Reading a nanobody interface on staphylococcal PolC, one mutation at a time

The target is DNA polymerase III PolC from Staphylococcus, possibly a single domain of it: MAMTNQEKFKVLADQIKIANQLDSEFLEQSELNRVDVSTADRSWIFQITFPYFLSIENYLLFINAIQEEFKSIAKVSCNFTIQNKANQDEYAIKYFSYCIDQTKLSPKVKGQLKQKKLIMSGDVLKVMCQNDVERNHFDKACNGSLIKAYQQCGFDISGIIFETDSVGTEDDLASLEAHIQQEDEQSAREATEKIRKNES
The binder is a nanobody, which begins as: QVQLQESGGGLVQAGGSLRLSCAASGTIFSLLNVGWYRQAPGKEREFVATIFRAGLIIYADSVKGRFTISRDNAKNTVYLQMNSLKPEDTAVYYCAVSGRSLGGKLYWGQGTQVTVSS

The two are predicted to dock like this:
Amino acid sequence: MAMTNQEKFKVLADQIKIANQLDSEFLEQSELNRVDVSTADRSWIFQITFPYFLSIENYLLFINAIQEEFKSIAKVSCNFTIQNKANQDEYAIKYFSYCIDQTKLSPKVKGQLKQKKLIMSGDVLKVMCQNDVERNHFDKACNGSLIKAYQQCGFDISGIIFETDSVGTEDDLASLEAHIQQEDEQSAREATEKIRKNES
Amino acid sequence: QVQLQESGGGLVQAGGSLRLSCAASGTIFSLLNVGWYRQAPGKEREFVATIFRAGLIIYADSVKGRFTISRDNAKNTVYLQMNSLKPEDTAVYYCAVSGRSLGGKLYWGQGTQVTVSS
């Protein structure tokens, strides 16, 4: 007697004690397609289909519940497929802070990115930066990790790009360039100092 | 204090079958997630199968289609039916339980040896 993928999801939702937080239609239409198990790194990847996007609040409740339930057994993650992507633009903006937190960026860079204005243009998410120096910095630092975080949440956006607005000033550019240069020089001095100490 | 006892291991020819049992005591079995793990000589213990308290079942890819986990809450027992056994299935098989009534910790049985000869 094999369970359907929809029945498997209901069992999962009961197991992690989240069923009462979900609309009954959402619960009935969601699917647990499979769980991919890697013994090498003790990871489980739940492959889940939702009928539509959850609010970011309910998404966080779901993710936290599933990770807490199985934490003694495995490192748990999820890959979502969303059947009806209506209002994807609105959800992409609301998920931004969460998706940034899934990257390996430094807390400083994460904090800066979370403050940026977001614009959806077609199926591309634009992150508005003050100048070309900031844009290049964020683009290199993210190196595609942010789009992968969105893909794991089930978004089908074609790209995430960093753009300048036309309002930047020379003073703003000079200040940012000086700050970046100072950080690079400090890092180089610290590396050189460590080498010098090891040689003494 | 939870106690687990595995049984049903032994020596079997490749292609054969064995059924492992794990009896639990000292706790409310119906509230537990119950699983099987195995450890071959010189290797780390690896996940085989789990049946959760609500009935969700998860298998390692290496055993999918050949092994079947089931539970009988009235007998406080979990089973692992192992079919189409291969020499690489040779290992000590451990029963393990977890659940909120156990503080979220994973508790292990003593293990039972399964040896599959060519």

The structures and binding effects described here are all computed; none has been measured. Residues are numbered sequentially along each chain.

Suppose G104W were introduced into the binder. G104 sits in CDR3, where its backbone hydrogen-bonds to the target's S72. What would happen to binding? Probably little change at all, so the starting design remains the current lead. In the model, W104 keeps that backbone bond and adds contacts with the target's E69 and K71, while the binder's R100 loses its contact with the target's K17. The new surface contact may simply be offset by that loss.

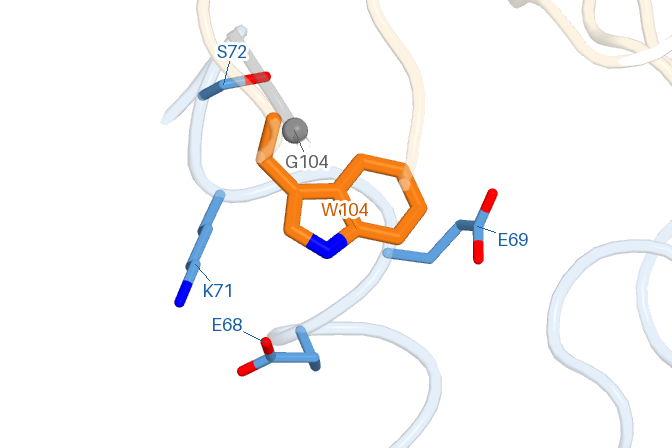
G104W, with the old side chain in gray, the new one in orange and the target's E68, E69, K71 and S72 in blue. Here and below, any dashes link polar atoms that lie close in one sampled model; the text counts only contacts that most of the models share.

Gain, loss or no change from S98G? S98 is also in CDR3, making only slight contact with the target's S72 and I73. A loss is predicted, and the current lead stays. G98 has no steady contact with the target. Glycine has no side chain to offer here and also makes a loop more flexible, and either could contribute.

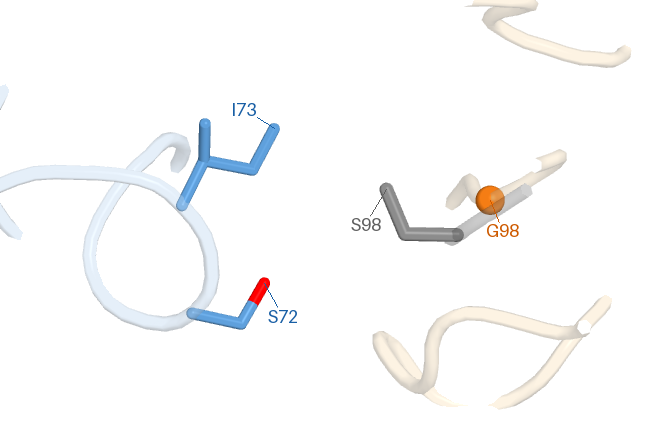
S98G, shown with the target's S72 and I73.

In what direction, if any, would F52S move binding to the target? F52, in CDR2, lays its aromatic ring against the target's Q15, W44 and F70. The predicted direction is upward, and this mutant becomes the current lead. S52 swaps those contacts for a hydrogen bond to Q15. Elsewhere in the binder, N33 now hydrogen-bonds to the target's E69 and R53 forms a salt bridge with it, though E46 loses its contact with T39. Perhaps the ring is too bulky for this spot, and a smaller residue lets its neighbors reach better partners.

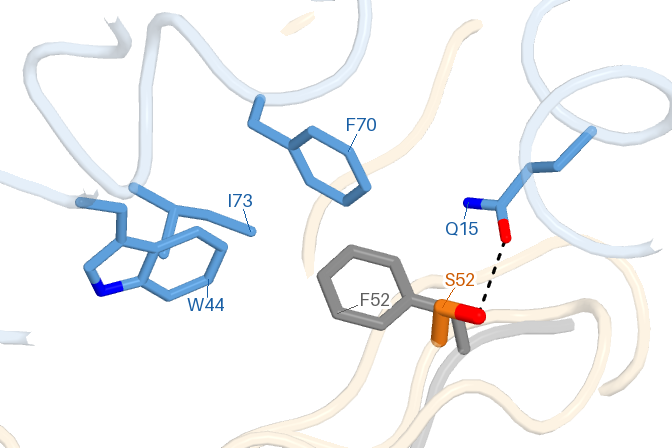
F52S, shown with the target's Q15, W44, F70 and I73.

Suppose R53T were introduced into the current lead. R53, in CDR2, is busy: its side chain lies against the target's Q15, hydrogen-bonds to Q15's backbone and forms a salt bridge with E69. What would happen to binding? It would probably weaken, so R53 stays. T53 still hydrogen-bonds to Q15, but it is short and uncharged, so it cannot replace the salt bridge. The binder's R100 loses its own salt bridge with E69 as well, which may add to the cost.

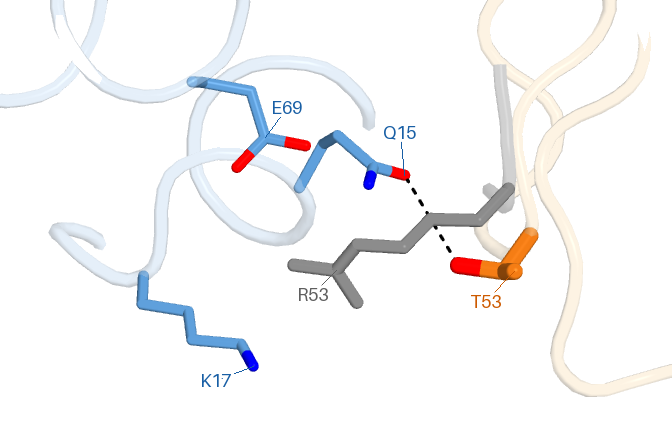
R53T, shown with the target's Q15, K17 and E69.

Gain, loss or no change from G104T? This is the CDR3 glycine again, with its backbone bonded to the target's S72. The prediction is a loss, and the lead is unchanged. T104 touches the target's K71, but the backbone bond to S72 disappears, as does the bond between the binder's N33 and the target's E69. The tryptophan mutant kept the S72 bond and held level, so that bond may be what matters at this position.

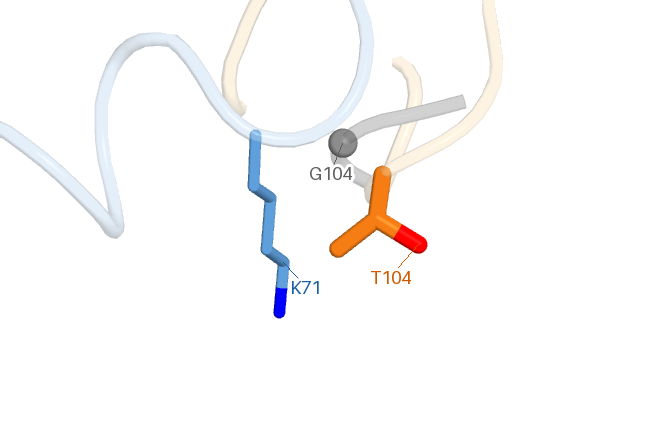
G104T, shown with the target's K71.

In what direction, if any, would R53L move binding? The arginine being replaced has the same three links as before: contact with the target's Q15, a hydrogen bond to Q15's backbone and a salt bridge with E69. The predicted move is downward, and R53 is kept. L53 still rests against Q15 but makes neither polar link. Leucine is greasy and uncharged, so it has nothing to offer an acidic residue such as E69.

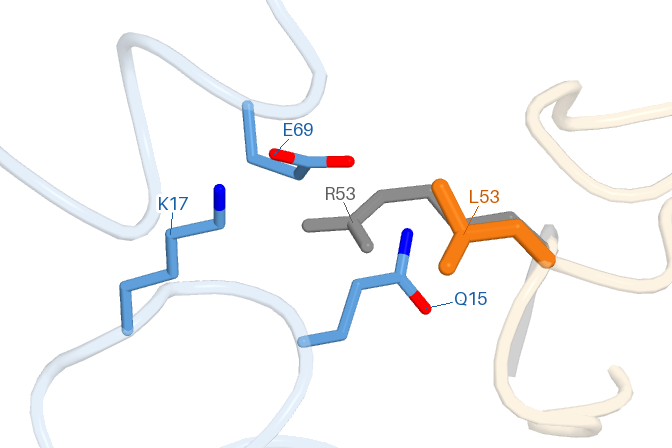
R53L, shown with the target's Q15, K17 and E69.

Suppose A54P were introduced into the binder. A54 is the next residue along CDR2, and its small side chain sits against the target's Q15. What would happen to binding? It would probably weaken severely, and the lead stays as it is. The model cannot place this mutant on the target with any certainty, so there are no new contacts to interpret. Proline is rigid and restricts the backbone, which may not suit the shape this loop needs.

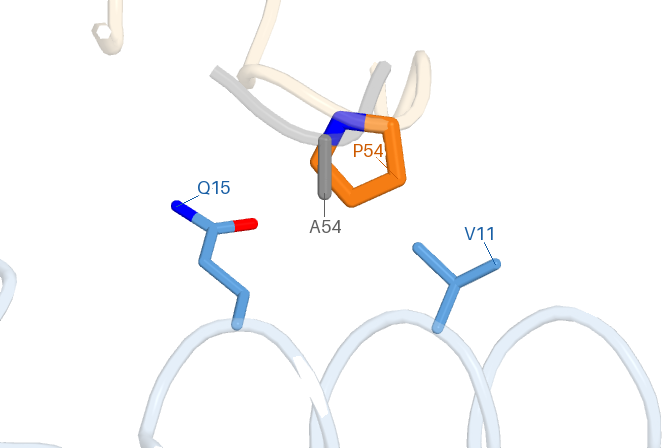
A54P, shown with the target's V11 and Q15.

Gain, loss or no change from K105A? K105, in CDR3, comes no closer than a light brush with the target's S72. A large loss is predicted, and K105 remains. A105 brushes S72 in the same way, yet the whole modelled binding pose shifts. The contacts do not explain why so peripheral a change should cost so much.

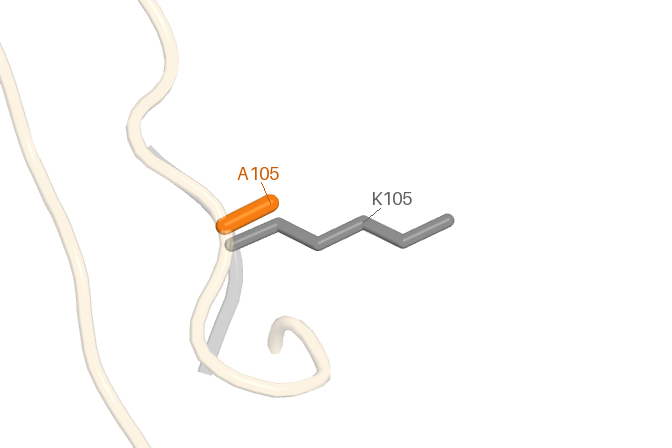
K105A, with no target residue close enough to be drawn.

In what direction, if any, would N33S move binding? N33, in CDR1, hydrogen-bonds to the target's Q15 and E69. Downward, according to the prediction, so the lead keeps its asparagine. S33 only grazes Q15. Some contacts appear elsewhere, including a backbone bond from the binder's A54 to Q15, but R100 loses its salt bridge with E69. Serine is polar too, but shorter, and probably cannot reach both partners.

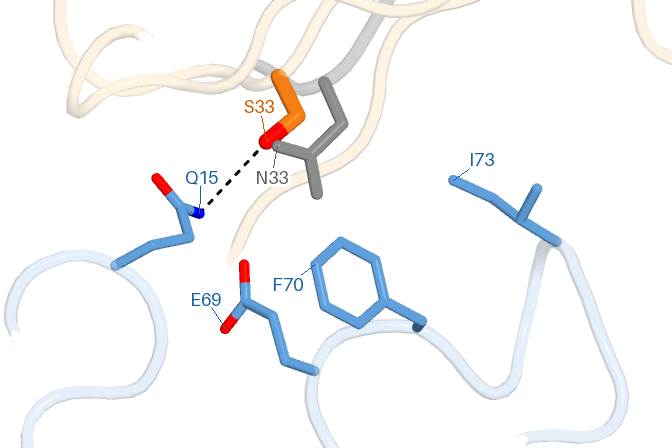
N33S, shown with the target's Q15, E69, F70 and I73.

Suppose S52L were introduced into the current lead. S52 is the CDR2 serine that replaced the original phenylalanine, and it hydrogen-bonds to the target's Q15. What would happen to binding? It would likely improve, and the leucine mutant becomes the current lead. L52 rests against the target's Q15 and F70. The binder's R53 trades its salt bridge with E69 for one with D14, and N33 loses its bond to E69. A mid-sized greasy side chain seems to suit F70 without the bulk of a ring.

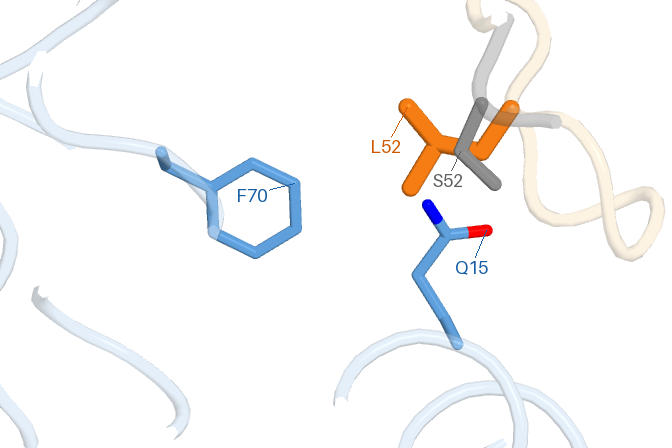
S52L, shown with the target's Q15 and F70.

Gain, loss or no change from R100Q? R100, in CDR3, forms a salt bridge with the target's E69 but also lies against K17, which carries the same positive charge. No real change is predicted, and the lead keeps its arginine. Q100 hydrogen-bonds to K17 instead. Giving up the attraction to E69 while also escaping the repulsion from K17 may roughly balance out.

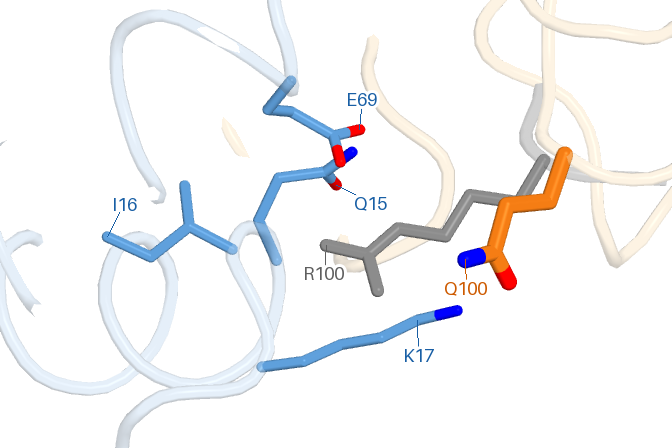
R100Q, shown with the target's Q15, I16, K17 and E69.

In what direction, if any, would G55N move binding? G55 lies in CDR2 and passes close to the target's M3 and V11 without settling on either. The prediction is downward, and the glycine stays. N55 has only a faint contact with M3, while two neighbors lose hold of the target's Q15: R53 its backbone bond and A54 its side-chain contact. A side chain here may disturb the loop that presents those neighbors.

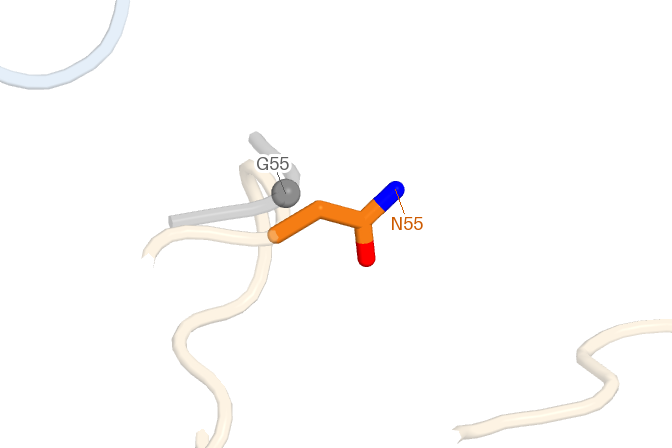
G55N, with no target residue close enough to be drawn.

Suppose L52M were introduced into the binder. L52 rests on the target's Q15 and F70. What would happen to binding? It would probably weaken, so leucine is retained. M52 actually touches more, adding W44 to the same two residues. However, the binder's R53 loses its salt bridge with the target's D14, and L56 loses contact with K8 and L32. Methionine is longer and more flexible than leucine, and its extra reach may not repay what the neighbors give up.

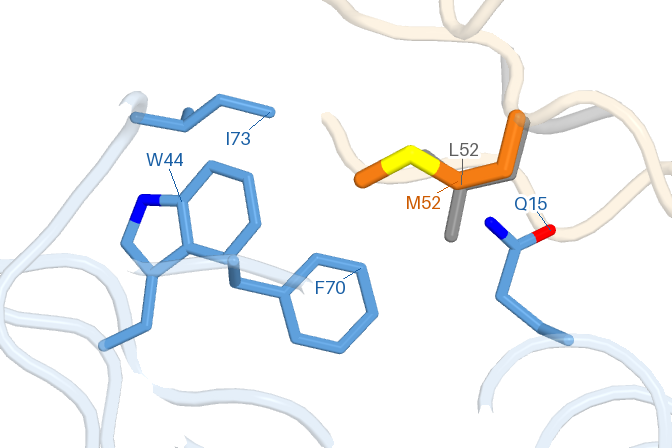
L52M, shown with the target's Q15, W44, F70 and I73.

Gain, loss or no change from A54S? In the current lead, A54 touches the target's Q15 and hydrogen-bonds to it through its backbone. A gain is predicted, and this mutant becomes the current lead. S54 keeps both links, adds a side-chain hydrogen bond to Q15 and reaches V11. The binder's N33 and S98 now touch I73, although R53 loses its links to D14. Serine is barely larger than alanine, so it probably adds a polar group without crowding the site.

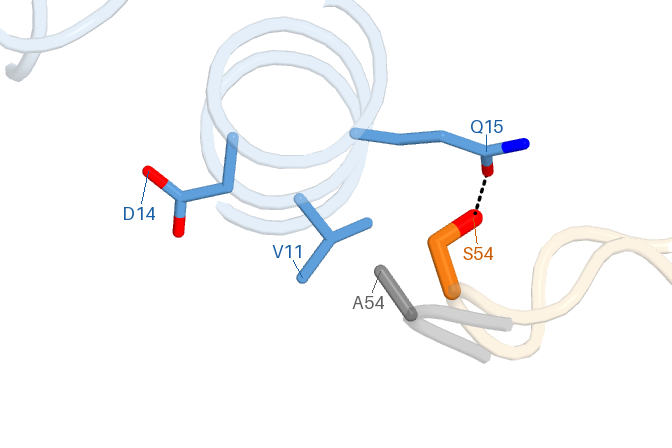
A54S, shown with the target's V11, D14 and Q15.

In what direction, if any, would L52F move binding? L52 now rests on the target's F70, and the mutation returns the ring found in the starting design. Sharply downward is the prediction, and leucine stays. F52 touches Q15, W44 and F70, more of the target than leucine does. Contact count alone is therefore a poor guide, and the ring's bulk again looks like the likeliest problem.

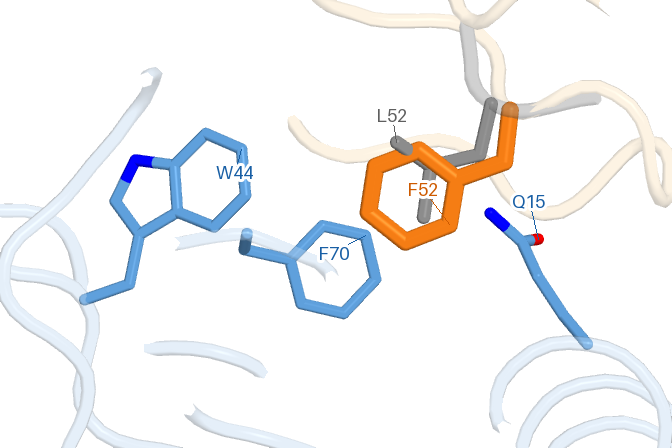
L52F, shown with the target's Q15, W44 and F70.

Suppose S54W were introduced into the current lead. S54 touches the target's V11 and Q15, and hydrogen-bonds to Q15 through both backbone and side chain. What would happen to binding? It would probably weaken greatly, so the serine is kept. W54 only skims V11, D14 and Q15. The binder's R53 also lets go of Q15, and N33 loses I73. The large indole is probably too big for a place that holds a small residue snugly.

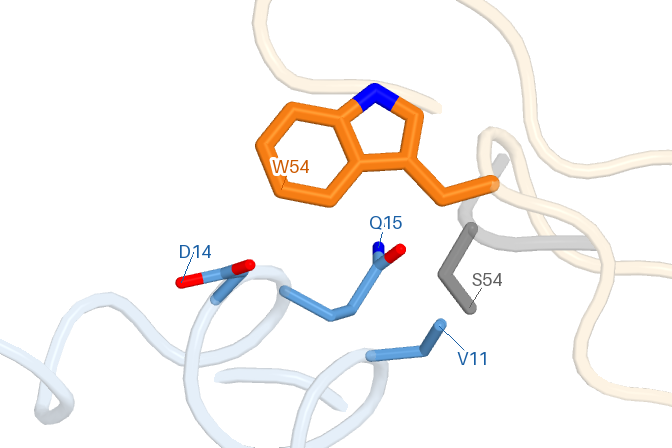
S54W, shown with the target's V11, D14 and Q15.

Gain, loss or no change from I58R? I58, at the far end of CDR2, sits against the target's V35 and W44. A large loss is predicted, and the isoleucine remains. The model finds no dependable placement for this mutant, so its contacts cannot be read. A charged side chain is a poor match for greasy neighbors like V35 and W44, which may be the reason.

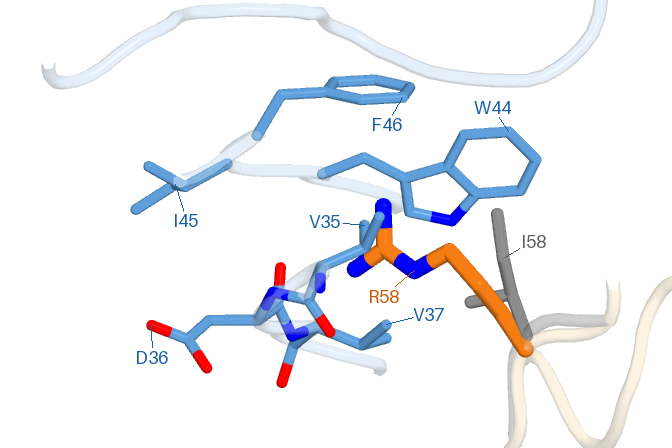
I58R, laid onto the earlier design's pose and shown with the target's V35, D36, V37, W44, I45 and F46.

In what direction, if any, would N33S move binding in the current lead? N33 now hydrogen-bonds to the target's Q15 and touches I73. The predicted move is steeply downward, and the asparagine stays. S33 merely grazes both residues. The binder's S98 picks up a hydrogen bond to S72, which evidently does not compensate. As before, serine is probably too short to do asparagine's job.

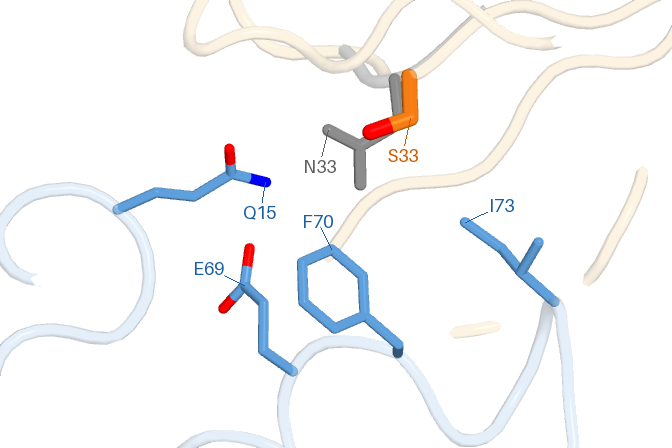
N33S, shown with the target's Q15, E69, F70 and I73.

The best design overall is therefore the one carrying F52L + A54S relative to the start, and it is predicted to bind far better than the starting nanobody: QVQLQESGGGLVQAGGSLRLSCAASGTIFSLLNVGWYRQAPGKEREFVATILRSGLIIYADSVKGRFTISRDNAKNTVYLQMNSLKPEDTAVYYCAVSGRSLGGKLYWGQGTQVTVSS

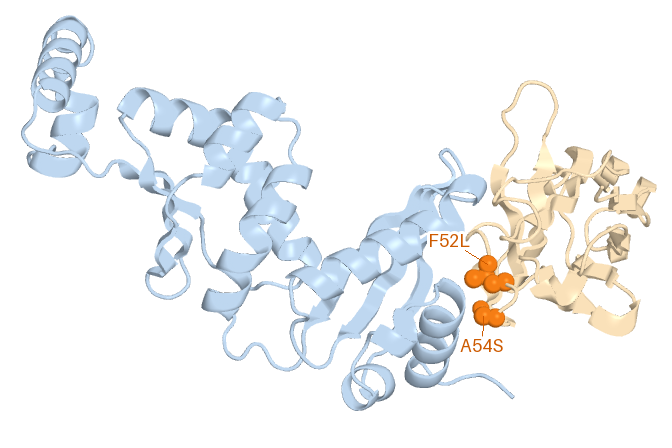
The whole final complex, with the target in pale blue, the binder in pale orange and the side chains that differ from the start as orange spheres.

What does this target want from a binder? The predictions favor a CDR2 loop fitted closely around the target's Q15. Position 54 favors a small polar residue: serine beats alanine, while proline and tryptophan are both costly. Position 52 favors leucine, which fares better than serine, methionine or phenylalanine, so a medium greasy side chain is preferred to a ring. Position 53 favors arginine, whose charge and reach suit Q15 and the acidic E69; neither threonine nor leucine replaces it. Position 55 is best left as glycine, and position 58 favors a greasy residue against V35 and W44, with arginine to be avoided.

Outside CDR2, position 33 favors asparagine over the shorter serine. In CDR3, position 98 favors serine over glycine. Position 104 tolerates tryptophan but not threonine, perhaps because of the backbone bond to S72. Position 100 accepts arginine or glutamine about equally. K105 is best kept, though the reason is unclear. The broader lesson is that more contact is not always better: the predictions reward side chains that fit their place and leave their neighbors' contacts intact.